# Mutating a nanobody against a bacterial DUF1330 protein

A glutamate sits on a helix of this bacterial DUF1330 domain-containing protein, a negative charge among lysines and an arginine. The starting nanobody reaches it with CDR2, while CDR3 extends toward hydrophobic side chains on the target's strands.

Target sequence: MAFEMLIGIEVSDEQGYRQYREAMMPILKSYGGKFGYDFVVSEVLKSQTPEAINRVFTLIFPDEKTKEAFFTDAEYAKVKERHFKPSVSSVTRISEFTS

Starting nanobody: QVQLQESGGGLVQTGGSLRLSCKASGRISSIADFAWSRQAPGKQREFVASILWSDGDTYYSGSVKGRFTVSRDNAKETVYLQMNDLKPEDSAVYYCAAEDPSDFFVTRNNYDYWGRGTQVTVSS

Backbone model:
Amino acid sequence: MAFEMLIGIEVSDEQGYRQYREAMMPILKSYGGKFGYDFVVSEVLKSQTPEAINRVFTLIFPDEKTKEAFFTDAEYAKVKERHFKPSVSSVTRISEFTS
Amino acid sequence: QVQLQESGGGLVQTGGSLRLSCKASGRISSIADFAWSRQAPGKQREFVASILWSDGDTYYSGSVKGRFTVSRDNAKETVYLQMNDLKPEDSAVYYCAAEDPSDFFVTRNNYDYWGRGTQVTVSS
């Protein structure tokens, strides 16, 4: 049973976010993770939360334990600090599920 | 479960220096990242600097790079911010902050733990 996260974010620096995706992808793959869907948002018609969302994606992991290992990985922590945090102004957890 | 306490703030003249300290207590071994943020009256809190706990890598905002240095002392469980060449626009309440590694939704101004802040005032 795969573990999947549906995430909305507000990208504030497109180039920096692109650098994040490039740097994080090999780390994600080493944990067996992948993106399922990845959308640029044209318009938010309704949201339960006040934060803006201009990108929506899913991240898929073999299980929840592997997801936790990825997010606590020391090299991912560096990528997050260098590229993600400067380029993303907010994160919205829309849903998590098993598939 | 983590408490952070800042000290070292005060009044200093333009061009001067101050060293801020942040003493951490509680479940410190579970902290991935320490950061300094600041907030001037009527402004949003802004990121200043951070240091990864694992290897000591440091990160700075553009407005302070080259003037400020973040460092740590693991034995004292303390993070420092050395502020040099201070300018009036550096005047703010400075906050120490920390990231729990299990919280993968942290952004630069939404850390899991925050101190109460220490005032820094730079006079012209």
């Amino acid at each position: 049973m795969a573990f999947e996260m549906l995430i909305g974010i507000e990208v504030s620096d497109e180039q920096g976010y692109r650098q994040y995706r490039e740097a994080m992808m090999p780390i994600l793959k080493s944990y067996g993770g992948k993106f399922g869907y990845d959308f640029v948002v044209s318009e938010v018609l309704k949201s339960q939360t006040p934060e803006a969302i201009n990108r929506v994606f899913t991240l898929i992991f073999p299980d929840e334990k592997t997801k936790e290992a990825f997010f606590t990985d020391a090299e991912y922590a560096k990528v997050k600090e260098r590229h993600f945090k400067p380029s993303v102004s907010s994160v919205t957890r829309i849903s998590e599920f098993t598939s | 479960q983590v408490q952070l306490q800042e000290s070292g703030g005060g009044l200093v003249q333009t061009g001067g220096s101050l060293r801020l300290s942040c003493k951490a207590s509680g479940r410190i071994s579970s902290i991935a990242d320490f950061a300094w943020s600041r907030q001037a009256p009527g402004k949003q809190r802004e990121f200043v600097a951070s240091i990864l706990w694992s290897d000591g890598d440091t990160y700075y905002s553009g407005s302070v790079k080259g003037r400020f240095t973040v460092s740590r002392d693991n034995a004292k469980e303390t993070v420092y911010l050395q502020m040099n060449d201070l300018k009036p626009e550096d005047s703010a309440v400075y906050y120490c902050a920390a990231e729990d590694p299990s919280d993968f939704f942290v952004t630069r101004n939404n850390y899991d733990y925050w101190g109460r802040g220490t005032q820094v005032t730079v006079s012209s």

All structures and binding outcomes here come from a model, and none has been measured. Numbering is sequential along each chain, with no antibody scheme. Each variant is built on the best design so far, called the parent, and compared with it.

## S50->P/F104->V/V106->P

The binder's S50, in CDR2, hydrogen-bonds to that glutamate, target E81. In CDR3, F104 rests against target K67 and F71, and V106 grazes K80, F84 and K85.

These mutations yield a binder predicted to grip the target far less firmly than the parent. The model cannot place it reliably. Proline lacks serine's hydroxyl and restricts the backbone, so both bonding and loop shape may suffer.

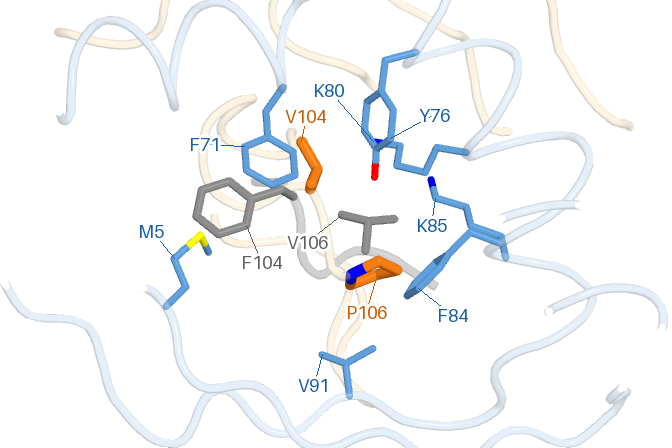
F104->V and V106->P near target F71, K80 and F84, with old side chains gray, new ones orange and target residues blue. In every panel, a dashed line is a polar contact in that particular model; the text goes by what most predictions agree on, which may be fewer bonds.

## Y59->K/P101->T/F104->V

Binder Y59, in CDR2, lies against target E81 and R82. In CDR3, P101 brushes target T72, and F104 meets K67 and F71.

The variant is expected to lose much of its affinity. No dependable pose emerges, though a lysine beside target R82 could plausibly be repelled.

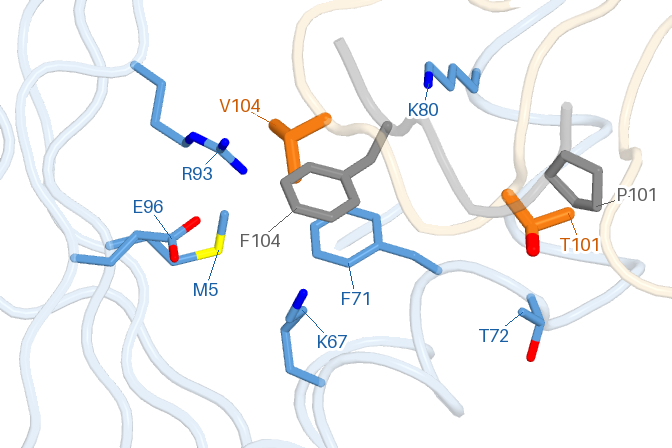
F104->V and P101->T with target K67, F71 and T72.

## Y59->N/T107->K

Here the binder's Y59 changes together with CDR3's T107, which leans on the target strand at S90.

The predicted effect on binding is strongly unfavorable, and the binder's position is uncertain. Asparagine offers less surface than the tyrosine ring, and lysine adds positive charge near target K85. Either could be responsible.

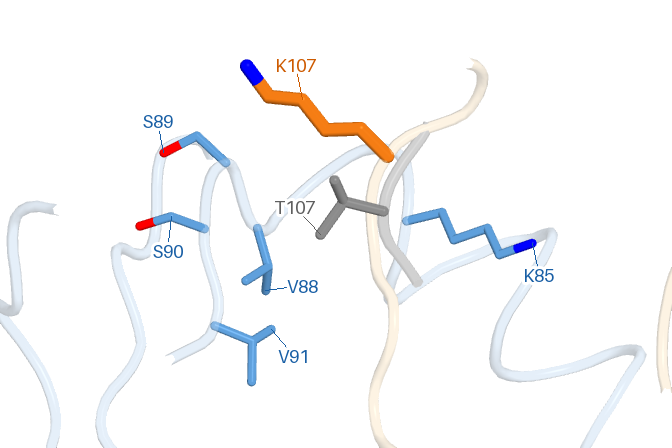
T107->K beside target K85, S89 and S90.

## D57->T/F105->A/Y111->F

Binder F105, in CDR3, covers the target's strand residues M5, I7, V91 and R93. D57 in CDR2 only skims target K78, and Y111 in CDR3 skims E81 and K85.

This binder is modelled to bind far more weakly than the parent, with no trustworthy placement. Losing the ring at 105 is the natural suspect, since alanine can cover little of that hydrophobic patch.

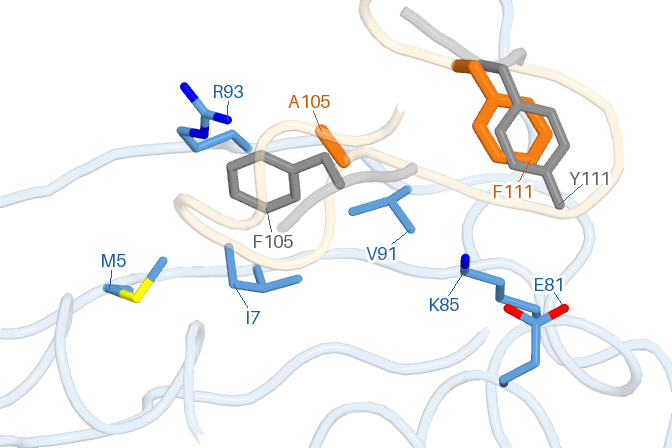
F105->A and Y111->F with target M5, I7, K85 and V91.

## D33->L/F104->I

The binder's D33, in CDR1, forms a salt bridge with target K85 but also sits near the like-charged E81. F104 contacts target K67 and F71.

This variant is predicted to be a much stronger binder, and it becomes the parent. L33 lies against target E81, while I104 meets F71 and M5, which binder F105 no longer touches. Relieving repulsion with E81 may be worth more than the lost salt bridge, although the two mutations are not separated.

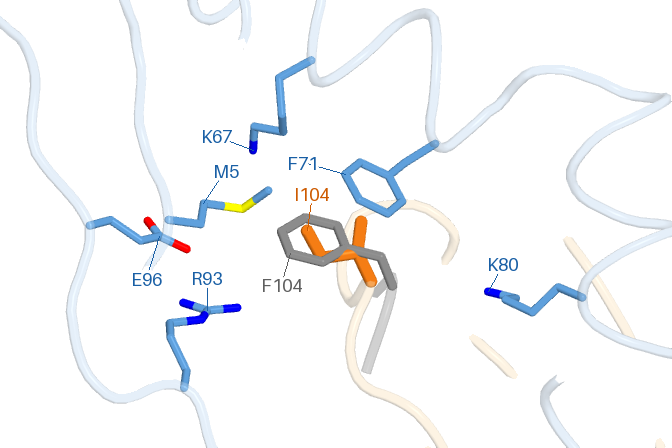
F104->I among target M5, K67 and F71.

## Y59->Q/R108->W

In the new parent, binder Y59 touches target E81, and R108 in CDR3 lies along the target loop at K85 and P86.

The pair yields a binder whose computed grip is far looser, and the model does not settle on a complex. Tryptophan may be too rigid to replace arginine's flexible chain, or the tyrosine ring may be missed.

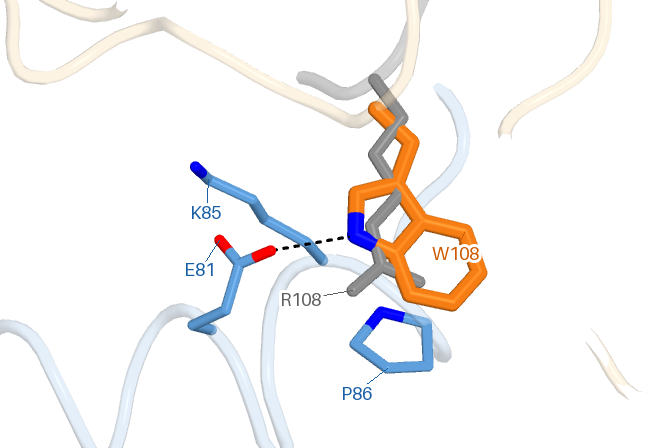
R108->W near target E81, K85 and P86.

## E99->I/F105->N/Y111->R

In CDR3, E99 makes salt bridges with target K80 and K85, despite being near E81. Binder F105 covers target I7, V91 and R93, and Y111 grazes K85.

The variant is predicted to lose affinity sharply, and its pose is unreliable. The chemistry suggests mismatches: a hydrophobic residue facing lysines, an amide facing the hydrophobic patch, and an arginine near target K85.

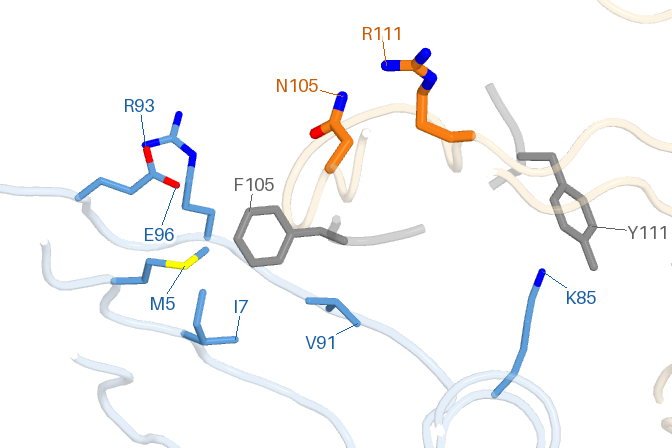
F105->N and Y111->R with target I7, K85 and V91.

## L52->Y/I104->F/R108->E

Binder L52, in CDR2, sits against the target helix at A77 and K78. I104 contacts target M5 and F71, and R108 contacts K85 and P86.

The modelled effect is highly unfavorable for binding. Without a credible pose the cause stays open, though reversing the charge at 108 could bring repulsion from target E81.

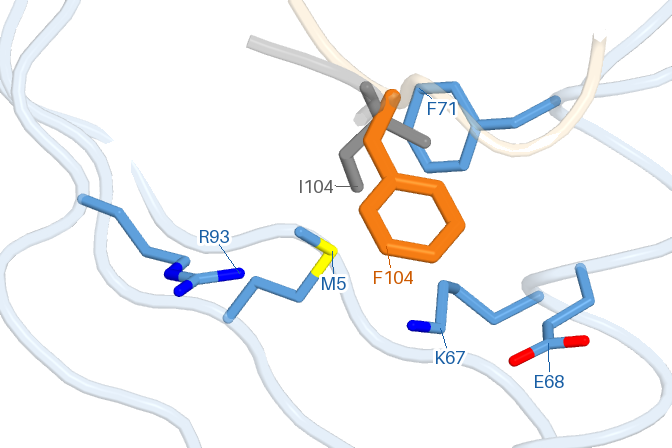
I104->F with target M5, K67, E68 and F71.

## T107->G/Y111->D

The binder's T107 rests on target S89 and S90, while Y111 has only a glancing contact with K85.

By prediction, this binder holds far more weakly than the parent, and it cannot be placed with confidence. Glycine removes the side chain facing the strand and may loosen CDR3. Aspartate might suit target K85, but any benefit goes unseen.

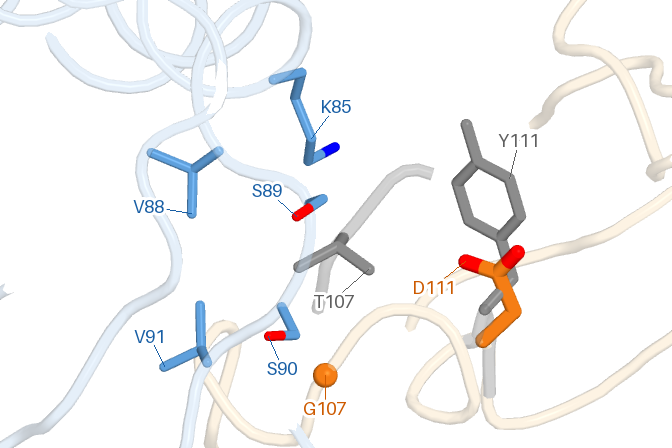
T107->G and Y111->D near target K85, S89 and S90, with the variant laid onto the parent's pose.

## L33->D/D55->N/I104->F

Two starting residues return, replacing binder L33 against target E81 and I104 against M5 and F71. The third mutation neutralizes CDR2's D55, which forms a salt bridge with target K78.

The variant is expected to be a much weaker binder. D33 again sits near target E81, and F104 lies against K67, E68 and F71. N55 hardly reaches K78, and binder D57 also loses a salt bridge to that lysine. Renewed repulsion and lost charge pairing probably outweigh the added contacts of binder F105 with target F71 and T107 with V88.

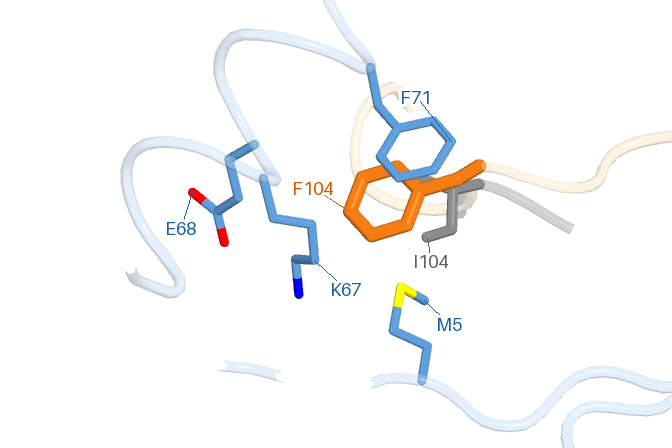
I104->F beside target K67, E68 and F71.

## Y59->F/I104->G/F105->T

Binder Y59 touches target E81. The CDR3 neighbors I104 and F105 together cover target M5, I7, F71, V91 and R93.

These mutations yield a binder predicted to grip far less firmly. F59 keeps the E81 contact, but G104 only grazes the target, and T105 keeps V91 and R93 while losing I7. Binder D103 gains a salt bridge with target R93 and P101 meets T72, which apparently cannot make up for the missing hydrophobic bulk.

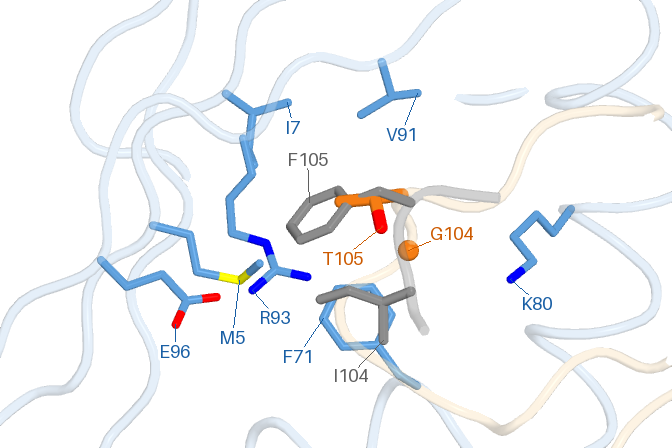
F105->T and I104->G with target M5, I7, F71 and V91.

## D55->N/Y59->I/N109->S

The binder's D55 pairs with target K78, and Y59 lies against E81. N109, in CDR3, hydrogen-bonds to the backbone of target S89.

The variant is computed to lose a great deal of affinity, with no reliable complex to inspect. Asparagine cannot form the salt bridge, and serine may be too short to reach the strand.

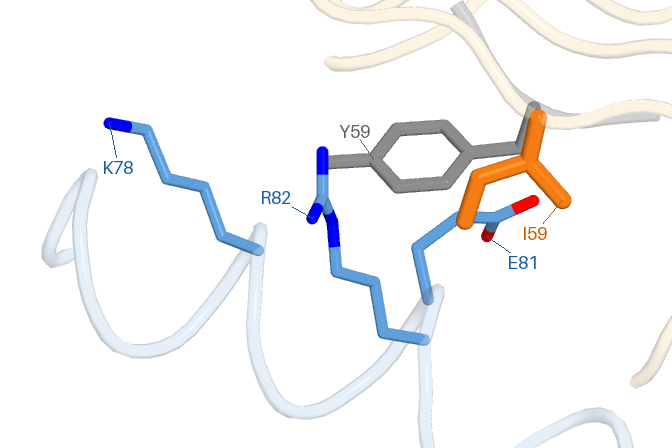
Y59->I near target K78, E81 and R82.

## Y59->F/E99->I/F105->K

Binder Y59 contacts target E81, E99 pairs with K80 and K85, and F105 covers I7, V91 and R93.

The expected effect on binding is severely unfavorable, and the pose is unresolved. Removing E99's charge could be costly, as could placing a lysine on hydrophobic surface next to target R93.

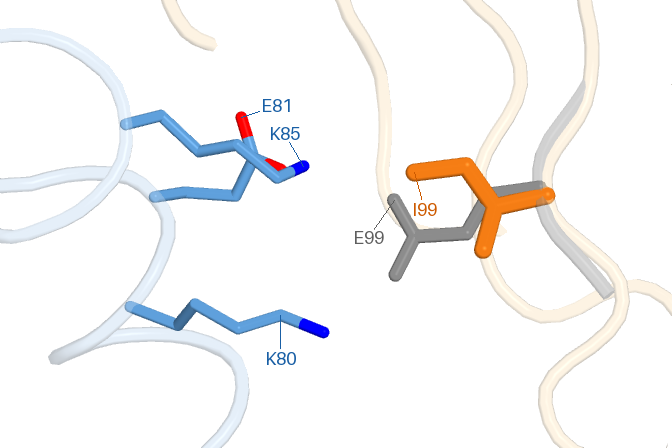
E99->I with target K80, E81 and K85, with the variant laid onto the parent's pose.

## T107->S/N109->A

Both binder residues face one target strand, T107 against S89 and S90, and N109 bonded to the S89 backbone.

This binder is predicted to bind much more weakly than the parent. S107 only brushes S89, and A109 makes no lasting contact. Binder F105 leaves target R93 and gains F57, L59 and F71, so CDR3 seems to shift once its hold on the strand loosens.

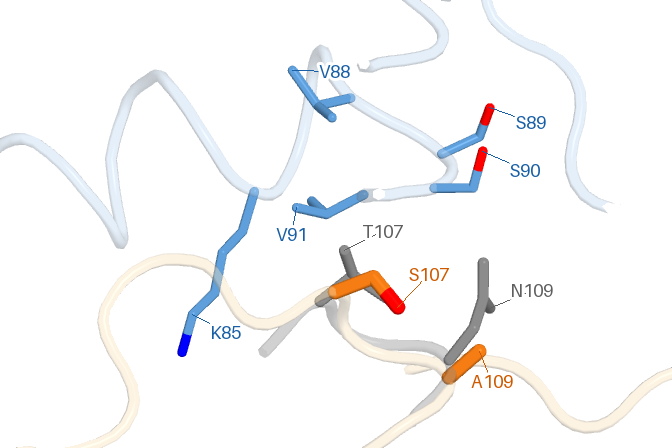
T107->S and N109->A along target V88, S89 and S90.

## S54->G/D57->E/F105->W

In CDR2, S54 has no persistent target contact, and D57 forms a salt bridge with target K78. In CDR3, F105 covers target I7, V91 and R93.

This variant is modelled as a stronger binder and becomes the parent. G54 stays clear of the target, while the longer E57 lies along K78 and forms a salt bridge with R82. W105 keeps the old contacts and adds target M5, F57, L59, F71 and F84. The larger ring probably fills a pocket between strands and helices more completely, though the CDR2 mutations may share the credit.

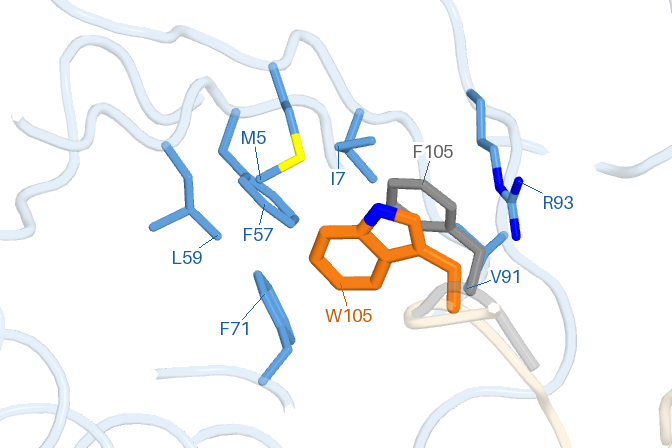
F105->W among target I7, F57, L59, F71 and V91.

## L52->Y/I104->F/W105->F

Binder L52 now contacts target A77, K78 and E81. I104 touches target F71, and W105 occupies the pocket.

The mutations yield a binder with a far weaker predicted grip. Y52 only skims target A77, and F105 retains just I7, F71 and V91. F104 lies against target K67, E68 and F71, with a backbone hydrogen bond to K80. Binder R108 gains a salt bridge with target E81, but Y59 loses R82. Poorer contact at both helix and pocket is the likely cause.

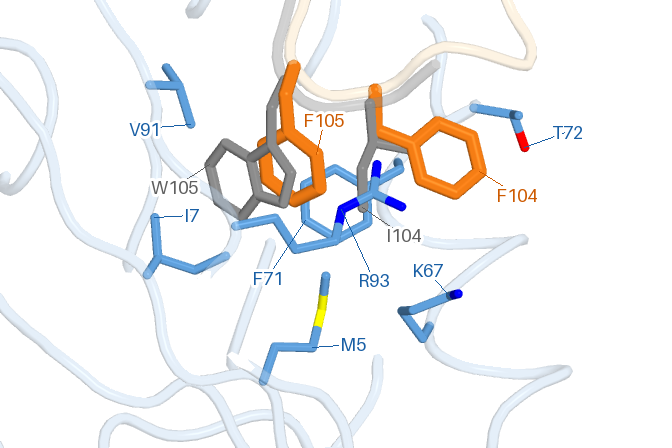
W105->F and I104->F with target I7, K67, F71 and V91.

## A32->L/L52->F/I104->F

The binder's A32, in CDR1, makes no stable target contact. L52 lies against target A77, K78 and E81, and I104 against F71.

The variant is predicted to gain affinity and takes over as the parent. L32 reaches target A77, and F52 preserves the helix contacts. F104 now covers target M5, I7, V91 and R93, while binder D103 gains a salt bridge and a backbone hydrogen bond with K67, although it nears E68. Binder L33 loses target E81, E99 loses its K80 salt bridge, and W105 cedes M5.

I104->F also appeared in variants with weaker predicted binding, so its value seems to depend on context. With W105 in the pocket, the phenylalanine may be free to cover the adjacent strands.

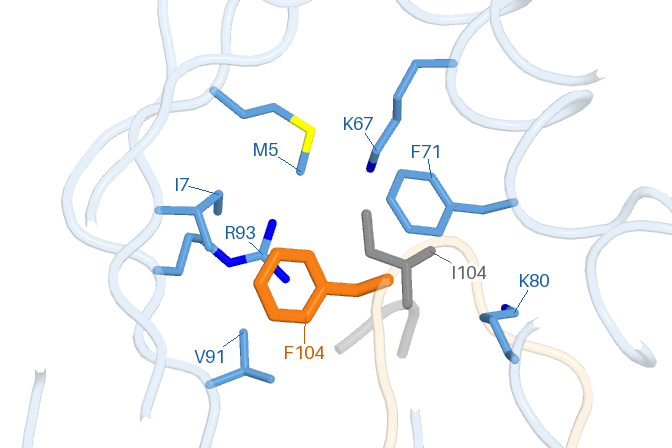
I104->F with target M5, I7, V91 and R93.

## S50->T/E99->L/S102->L

Binder S50 hydrogen-bonds to target E81, and E99 pairs with K85 while lying near E81. S102, in CDR3, grazes target F71 and T72.

The computed effect is strongly unfavorable for binding, and no convincing pose results. Leucine at 99 cannot make the salt bridge, and threonine's extra methyl could crowd target E81, but neither is tested alone.

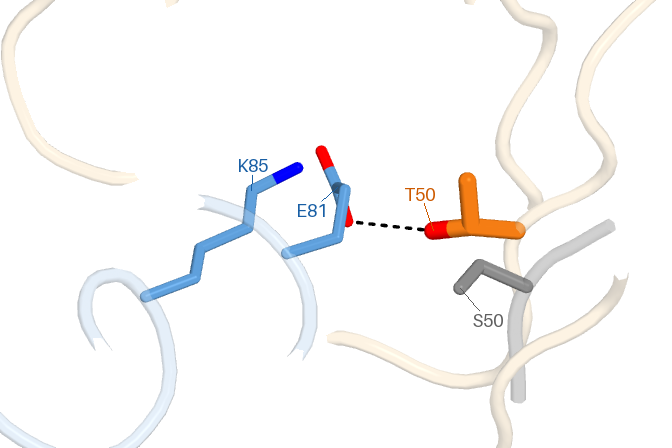
S50->T near target E81 and K85.

## The resulting design

The best design is the A32->L/L52->F/I104->F variant. Relative to the start it carries A32->L/D33->L/L52->F/S54->G/D57->E/F105->W, with position 104 back at phenylalanine. Its interface is modelled with confidence, and its predicted binding is far stronger than the starting nanobody's.

Final sequence: QVQLQESGGGLVQTGGSLRLSCKASGRISSILLFAWSRQAPGKQREFVASIFWGDGETYYSGSVKGRFTVSRDNAKETVYLQMNDLKPEDSAVYYCAAEDPSDFWVTRNNYDYWGRGTQVTVSS

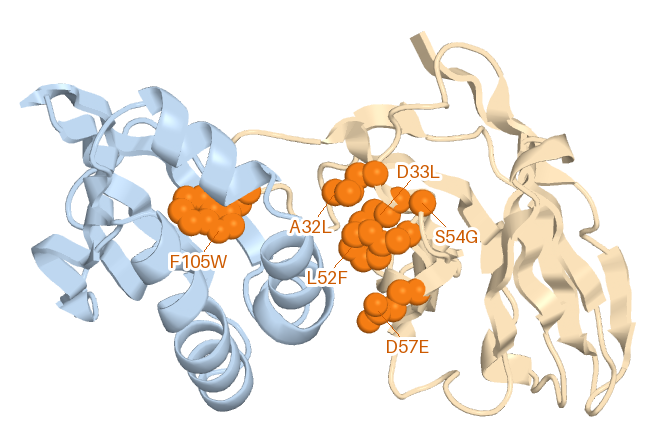
The whole final complex, with the target pale blue, the binder pale orange and side chains that differ from the start as orange spheres.

## What this target wants from a binder

The predictions favor a large aromatic residue in the target pocket lined by I7, F57, L59, F71, F84 and V91. Binder W105 fills it and, in the final model, hydrogen-bonds to target Y20 and Y76. Position 104 suits a substantial hydrophobic side chain, isoleucine or phenylalanine depending on its neighbors.

Along the target helix, the models favor hydrophobic L32 and F52 against A77, and binder acids facing the basic residues: D55 and E57 at K78, E57 at R82, D103 at K67, and E99 at K85 just beyond the helix. Target E81 is met by the binder's S50 hydroxyl, Y59 ring and R108 charge, with leucine apparently preferable to aspartate at 33. Binder T107 and N109 seem worth keeping beside the S89–S90 strand.

The predictions argue against small or polar residues at binder position 105, glycine or valine at 104, tyrosine at 52, shortening 107 and 109, and removing the charge at 55 or 99. Each of these was tried alongside other mutations, so the evidence is firmer for the combinations than for any single position.